Interviewer: The target is a chemotaxis protein from an unclassified Campylobacter, possibly just one domain: MDNNLLQQNDEHIVRALEKINSAIKNFIDMSKDEPKFKEYYIELTSIGQEIFKLHEKFHSEFKELGDCKEKFYGKCDKTTLA

The starting nanobody, numbered sequentially, is: QVQLQESGGGLVQAGGSLRLSCAASGRTSNIDTMGWYRQAPGKERELVATISIGGSINYADSVRGRFTIARDNAKNTVYLQMNSLNPEDTAVYYCNAEWRSRLFGVEEDYWGQGTQVTVSS

This is the structural model for those sequences.
């Protein structure tokens, strides 16, 4: 199995989405005391979903990465993976 | 953020018709369900009609057969055609958008400022 940039970039995108999710959770928590942070988690959620759409497209175009719901760490779509 | 702008309210005679519009702007790609609610003086806000992004429609019993909800996804706009109006339809009508991300577990409702509908006898 080749160590290739395709697999590395897939992992980087998944890790980025995980970090975005963590930041969203923190902003939600902060917004309980400071409502202005709602703007940040709404915007970041929207951006994160655009990144996830690109990730789904990436998997659909490169079969060696597998189906989004099965292959790489099982993290393509939480509604599908649950 | 999402902003909702209603239009089309006003004064109308019983038996008449009005068409409400609600345009959504901002981060609209996560809007799933849009709809209309109304609140008459001294009463609780009540559902009138909803329409999902997939086209599933729900009406309150009090308006079924008289009101029609429609949605233009390209314009992020929802419409309420109100026919056969009676004085009991008098209320402030509010647009609602349900903004959801299942991926990140975010759920928010957005509301317009409301538009007055007054039906005179």
């Amino acid at each position: 199995m080749d160590n290739n940039l395709l697999q590395q970039n897939d992992e980087h995108i998944v890790r980025a989405l995980e970090k975005i999710n963590s930041a969203i959770k923190n902003f939600i928590d902060m917004s309980k005391d400071e409502p202005k942070f709602k703007e940040y988690y709404i915007e970041l959620t929207s951006i994160g979903q655009e990144i996830f759409k690109l990730h789904e497209k990436f998997h659909s175009e490169f079969k060696e990465l597998g189906d989004c719901k099965e292959k790489f760490y099982g993290k393509c779509d939480k509604t599908t993976l649950a | 953020q999402v902003q909702l702008q209603e239009s089309g309210g006003g004064l109308v005679q019983a038996g008449g018709s009005l068409r409400l519009s609600c345009a959504a702007s901002g981060r609209t790609s996560n809007i799933d369900t849009m709809g209309w609610y109304r609140q008459a003086p001294g009463k609780e806000r009540e559902l009138v009609a909803t329409i999902s992004i997939g086209g599933s429609i729900n009406y309150a019993d009090s308006v079924r057969g008289r009101f029609t909800i429609a949605r233009d996804n390209a314009k992020n706009t929802v419409y309420l055609q109100m026919n056969s109006l009676n004085p009991e339809d008098t209320a402030v009508y509010y647009c609602n958008a349900e903004w959801r991300s299942r991926l990140f577990g975010v759920e928010e409702d957005y509301w317009g400022q409301g538009t007055q509908v007054t039906v005179s006898s």

Designer: All the structures and binding effects here are computed predictions, not measurements.

Interviewer: The binder's Arg27, in CDR1, rests against target Glu43 and Ser46 and forms salt bridges with Glu43 and Glu50. Which way, if any, would R27Y move binding?

Designer: Predicted binding stays put, so the parent stands. Tyr27 touches and hydrogen-bonds to target Glu43, while the salt bridges go, as do hydrogen bonds from binder Gln1 and Asn30. The new bond may offset some of that loss.

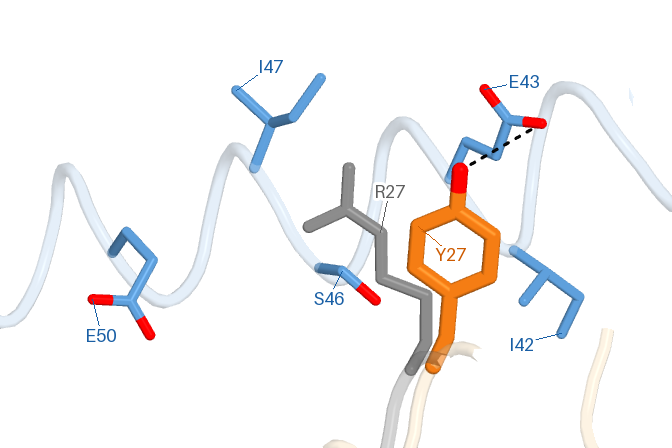
R27Y, with the old side chain gray, the new one orange, and target Ile42, Glu43, Ser46, Ile47 and Glu50 blue. Dashes in these pictures mark polar contacts in a single prediction; some don't hold up in repeat predictions, and the text doesn't count them.

Interviewer: In CDR3, Ser101 hydrogen-bonds to target Gln49. What would you expect from S101Y?

Designer: Expect much weaker binding. The mutant has no reliable pose, but a bulky ring plausibly doesn't fit where the small serine sits.

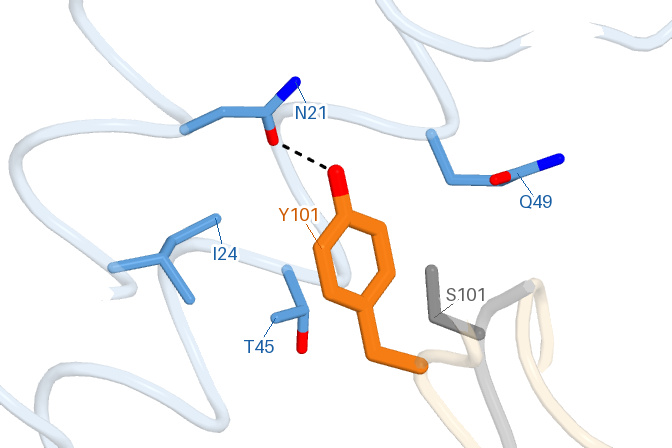
S101Y beside target Asn21, Ile24, Thr45 and Gln49.

Interviewer: The binder's Arg100 only grazes target Gln49. Is R100P good or bad news?

Designer: Bad news: predicted binding suffers badly, and no convincing pose emerges. So faint a contact can't explain that. Proline restricts the backbone and lacks an amide hydrogen, so it may distort CDR3.

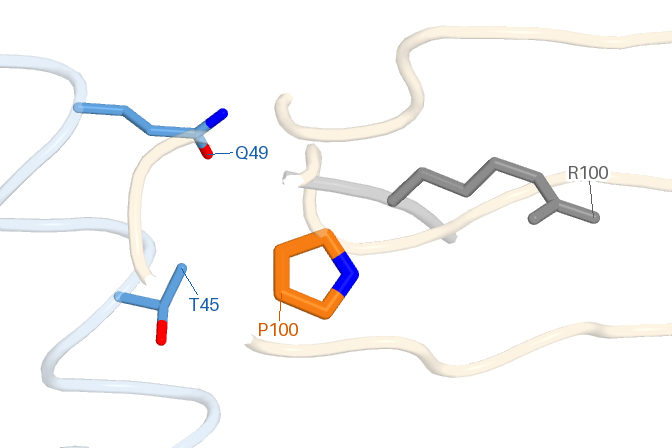
R100P near target Thr45 and Gln49.

Interviewer: Trp99 in CDR3 lies against target Ile42 and Thr45. What would you anticipate from W99Y?

Designer: A predicted improvement, and this mutant becomes the parent. Tyr99 keeps both contacts and adds hydrogen bonds to the target's Ser46 side chain and the backbone of Ile42 and Ser46. Binder Ser101 now presses against target Gln49, though binder Asn30 loses its hydrogen bond there. Tyrosine seems to suit this partly polar stretch of helix, offering both a ring for packing and a hydroxyl for bonding.

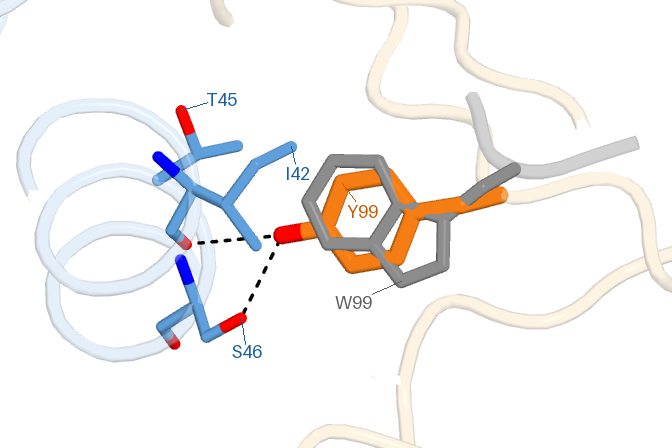
W99Y with target Ile42, Thr45 and Ser46.

Interviewer: Asn30 in CDR1 still touches target Gln49. In what direction, if any, would N30D move binding?

Designer: Sharply downward in the prediction, with no dependable pose. The size hardly changes, so I suspect the negative charge, near a target helix that carries Glu43 and Glu50.

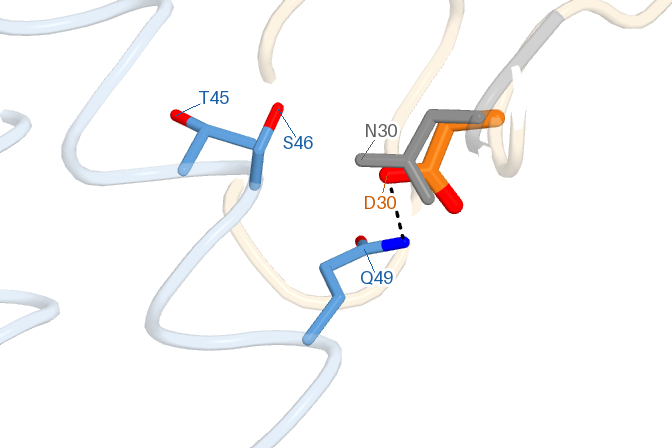
N30D alongside target Thr45, Ser46 and Gln49.

Interviewer: The binder's Ser101 both touches and hydrogen-bonds to target Gln49. What should I expect from S101D?

Designer: Expect weaker binding. Asp101 keeps that bond and reaches target Thr45, but binder Tyr99 loses its hydrogen bonds to target Ile42 and Ser46. The larger, charged side chain may nudge the tyrosine out of position.

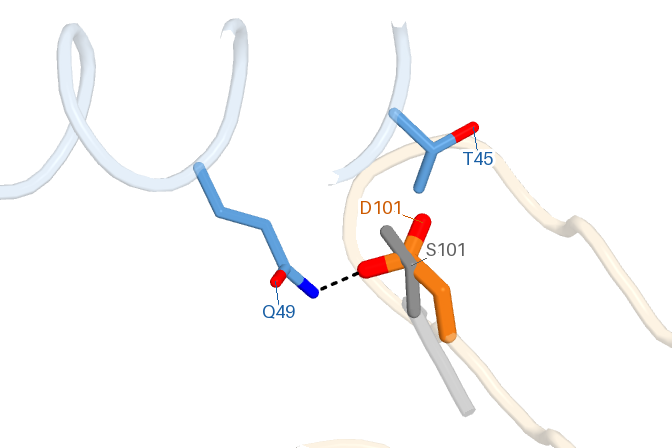
S101D with target Thr45 and Gln49.

Interviewer: Ser29 in CDR1 just brushes target Glu50, and Val106 in CDR3 sits against target Tyr41 and Thr45. What's the news on S29R+V106N?

Designer: Modelled binding suffers greatly, and the pose is uncertain. Polar asparagine may spoil valine's hydrophobic fit, but either edit could be responsible.

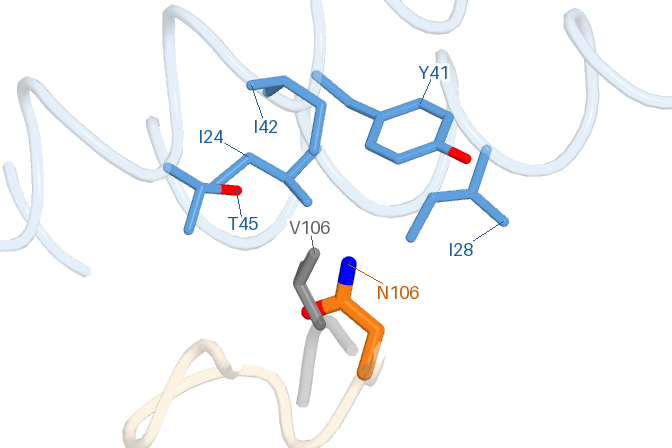
V106N laid onto the parent's pose, with target Ile24, Ile28, Tyr41, Ile42 and Thr45.

Interviewer: Leu103 in CDR3 contacts target Gln49, Phe52 and Phe72. What outcome would you anticipate for L103I?

Designer: Essentially no predicted change, so leucine stays. Ile103 keeps target Gln49 and Phe52 and trades Phe72 for Tyr73, where it adds a backbone hydrogen bond. Binder Ser101 and Phe104 lose their packing against target Gln49, so gains and losses may cancel.

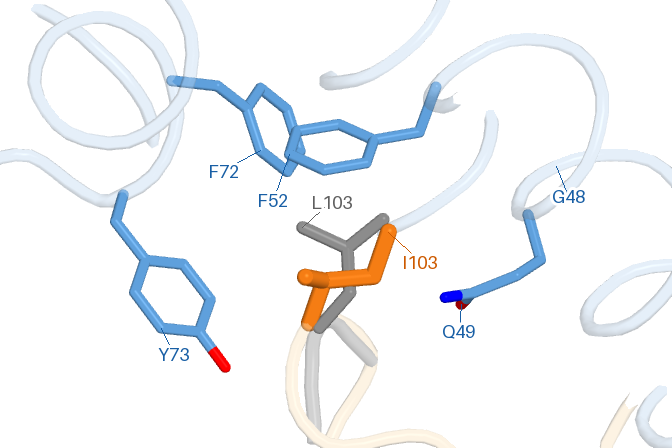
L103I among target Gly48, Gln49, Phe52, Phe72 and Tyr73.

Interviewer: The binder's Tyr99 leans on target Ile42 and Thr45 and hydrogen-bonds to Ile42 and Ser46. Which way, if any, does Y99Q take binding?

Designer: Far downward, by prediction, and no pose is trustworthy. Glutamine can form hydrogen bonds, but the ring's broad packing surface is probably needed too.

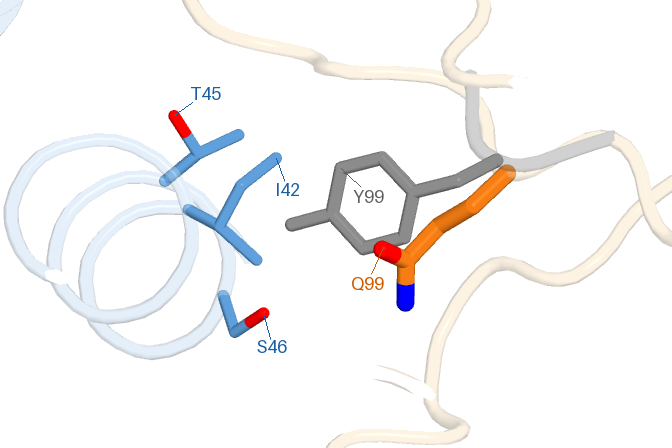
Y99Q overlaid on the parent's pose, with target Ile42, Thr45 and Ser46.

Interviewer: Starting from those same tyrosine contacts, what would you expect of Y99N?

Designer: Expect much weaker binding, again without a settled pose. Both amides fail where tryptophan and tyrosine hold a pose, which suggests this site prefers an aromatic ring.

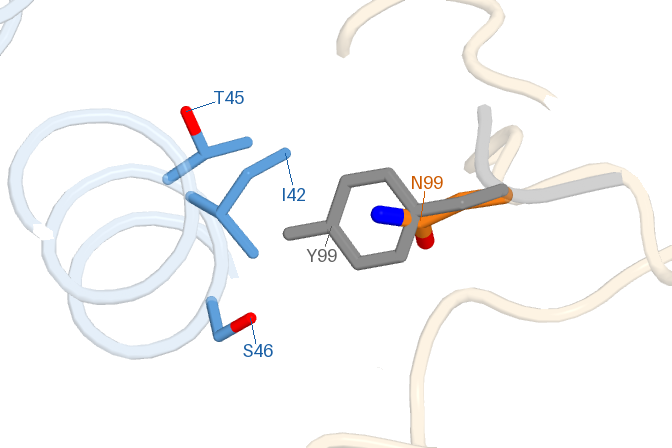
Y99N placed on the parent's pose, with target Ile42, Thr45 and Ser46.

Interviewer: Binder Arg27 touches target Ser46 and salt-bridges to Glu43, while binder Ser101 bonds to target Gln49. Is R27T+S101L good or bad news?

Designer: Bad: predicted binding falls steeply, and the mutant can't be placed reliably. Threonine can't form the salt bridge, and leucine adds bulk without serine's hydroxyl. Both could matter, but their effects aren't separable here.

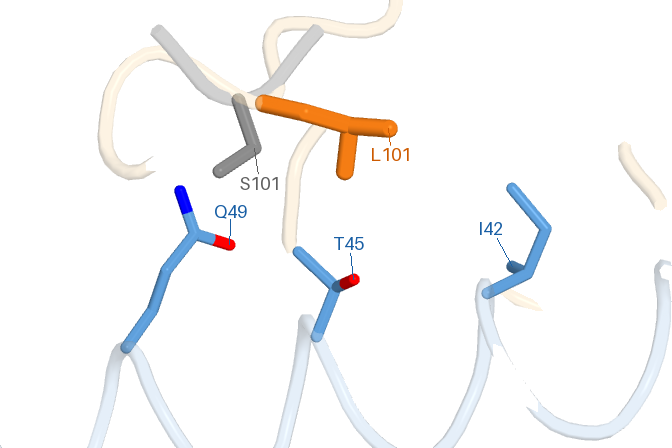
S101L near target Ile42, Thr45 and Gln49.

Interviewer: Binder Asn30 touches target Gln49, and Ile53 in CDR2 makes no lasting target contact. What would you anticipate from N30Q+I53R?

Designer: A computed improvement, so both edits enter the parent. Gln30 still touches target Gln49, and Arg53 finds no consistent partner. The contacts don't explain the gain, and neither edit can take the credit alone.

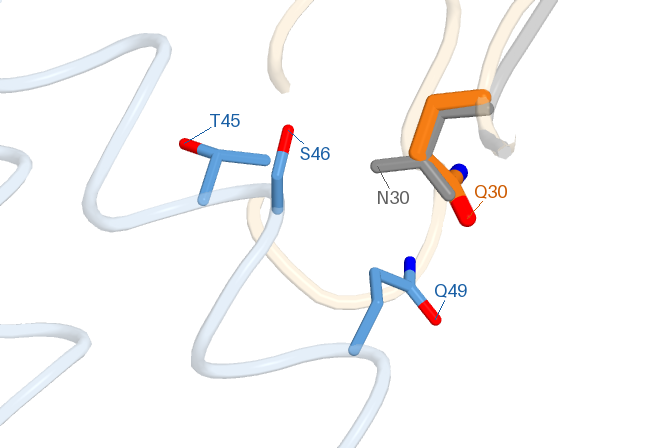
N30Q beside target Thr45, Ser46 and Gln49.

Interviewer: Binder Arg27 still engages target Glu43 and Ser46, and binder Ser101 target Gln49. Where, if anywhere, would R27T+S101D move binding?

Designer: Steeply downward in the prediction. Thr27 keeps the packing but loses the salt bridge, while Asp101 bonds to target Gln49 and touches Thr45. Binder Tyr99 loses its bonds to target Ser46, and binder Phe104 its contact with target Gln49. S101D alone also disturbs the tyrosine, in an earlier parent, and losing the salt bridge may add to the cost.

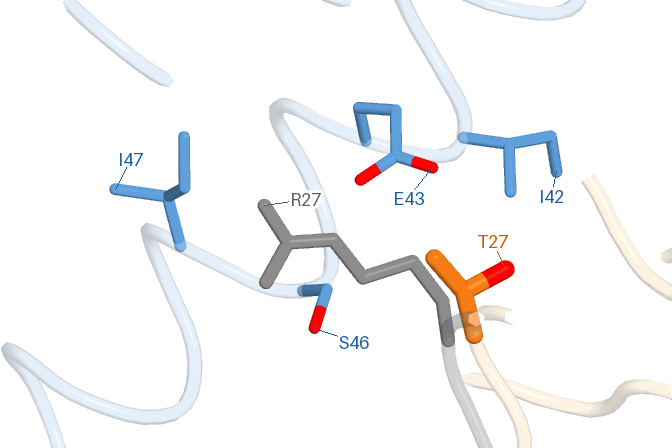
R27T with target Ile42, Glu43, Ser46 and Ile47.

Interviewer: Tyr110, at the end of CDR3, rests on target Lys38. What would you expect from Y110F?

Designer: Expect stronger binding, and this becomes the parent. Phe110 keeps target Lys38 and also meets Ile42. Dropping the hydroxyl may let the ring settle closer to that hydrophobic side chain.

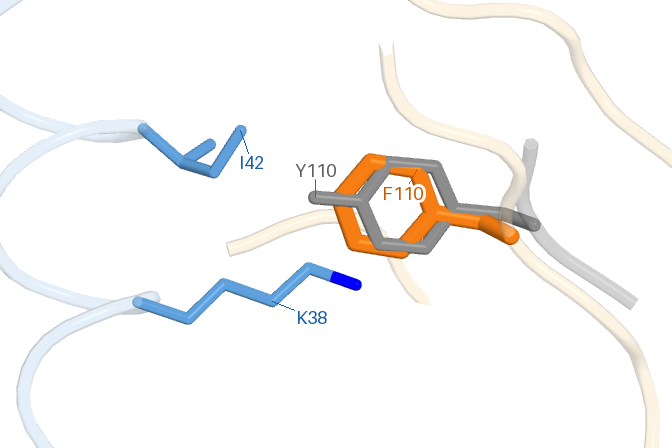
Y110F next to target Lys38 and Ile42.

Interviewer: Glu108 in CDR3 touches target Lys38, Tyr41 and Ile42, with a salt bridge to the lysine and a hydrogen bond to the tyrosine. What news does E108D bring?

Designer: Neutral news for predicted binding, so glutamate stays. Asp108 keeps both polar links but loses target Ile42, while binder Asp109 gains a backbone hydrogen bond to target Lys38. The carboxylate seems to matter more than its reach.

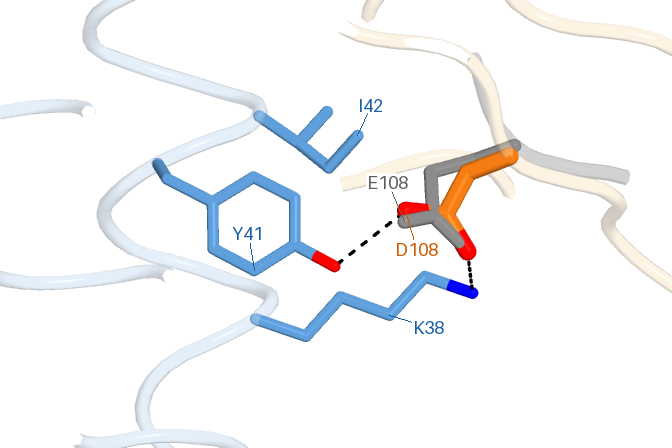
E108D with target Lys38, Tyr41 and Ile42.

Interviewer: In this parent, the binder's Leu103 contacts target Gln49, Phe52 and Tyr73. What do you anticipate from L103I here?

Designer: Essentially no change in modelled binding, and the parent stands. Ile103 holds target Gln49 and Phe52 and swaps Tyr73 for Lys75. This patch apparently accepts either hydrophobic shape.

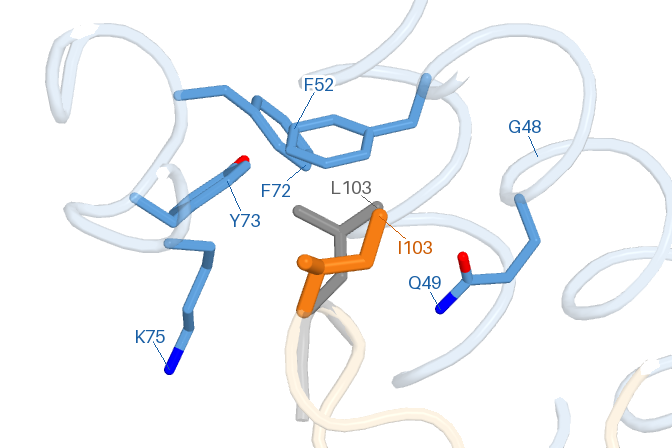
L103I amid target Gly48, Gln49, Phe52, Phe72, Tyr73 and Lys75.

Interviewer: Binder Val106 sits against target Tyr41 and Thr45. In what direction, if any, would V106Y move binding?

Designer: Downward, by a large predicted margin. Tyr106 reaches target Ile24, Ile28, Tyr41 and Ile42 and hydrogen-bonds to Thr45, and binder Arg27 and Asp109 gain contacts too. Yet binder Tyr99 loses its hydrogen bonds to target Ile42 and Ser46. The ring may shift the loop, buying new contacts at the expense of more valuable ones.

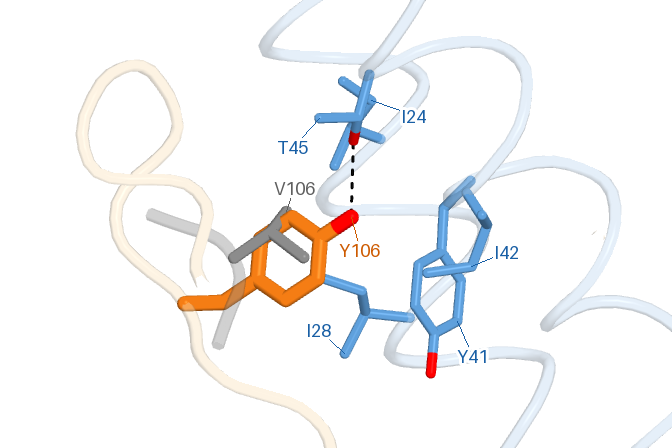
V106Y among target Ile24, Ile28, Tyr41, Ile42 and Thr45.

Interviewer: Gly105 in CDR3 has no regular contact with the target. What would you expect from G105D?

Designer: Expect roughly unchanged binding, so glycine stays. Asp105 only skims target Lys25, probably too loosely for the opposite charges to help.

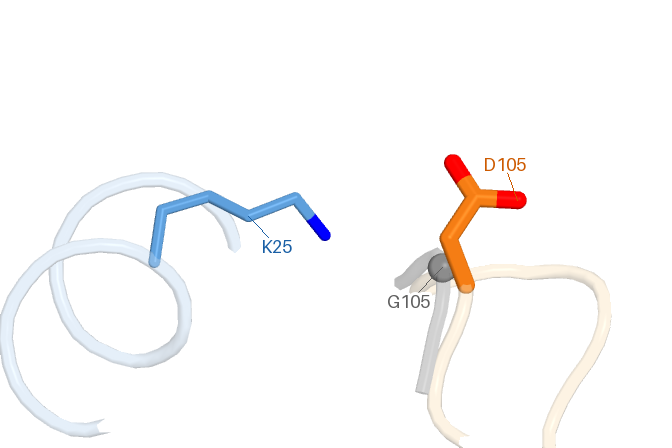
G105D near target Lys25.

Interviewer: Which design comes out best overall?

Designer: The one carrying N30Q+I53R+W99Y+Y110F. It is predicted to bind far better than the start, with moderate confidence in its interface: QVQLQESGGGLVQAGGSLRLSCAASGRTSQIDTMGWYRQAPGKERELVATISRGGSINYADSVRGRFTIARDNAKNTVYLQMNSLNPEDTAVYYCNAEYRSRLFGVEEDFWGQGTQVTVSS

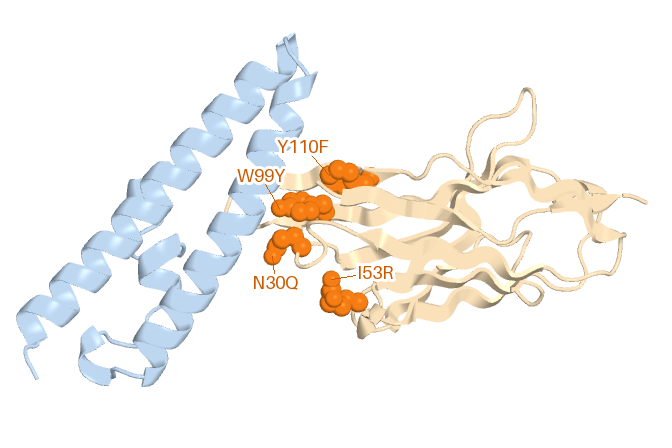
The final complex, with the target pale blue, the binder pale orange and the side chains that differ from the start as orange spheres.

Interviewer: So what does this target want from a binder?

Designer: The predictions favor CDR3 lying along the target's helical face from Lys38 to Phe52. On the binder, that means an aromatic at 99, preferably tyrosine with its hydrogen bonds, and a small serine at 101 bonding to target Gln49. Hydrophobic packing comes from leucine or isoleucine at 103, compact valine at 106 and phenylalanine at 110. Binder Phe104 spans target Ile20, Asn21, Ile24, Thr45, Gly48 and Gln49, though no mutant tests it.

Around that core, they favor either acidic residue at binder position 108, facing target Lys38 and Tyr41, and a neutral amide at binder position 30. Arginine or tyrosine at 27 serves against target Glu43. They argue against proline at binder position 100, aspartate at 30, amides at 99, and bulkier residues at 101 or 106, where extra contacts can cost Tyr99 its hydrogen bonds.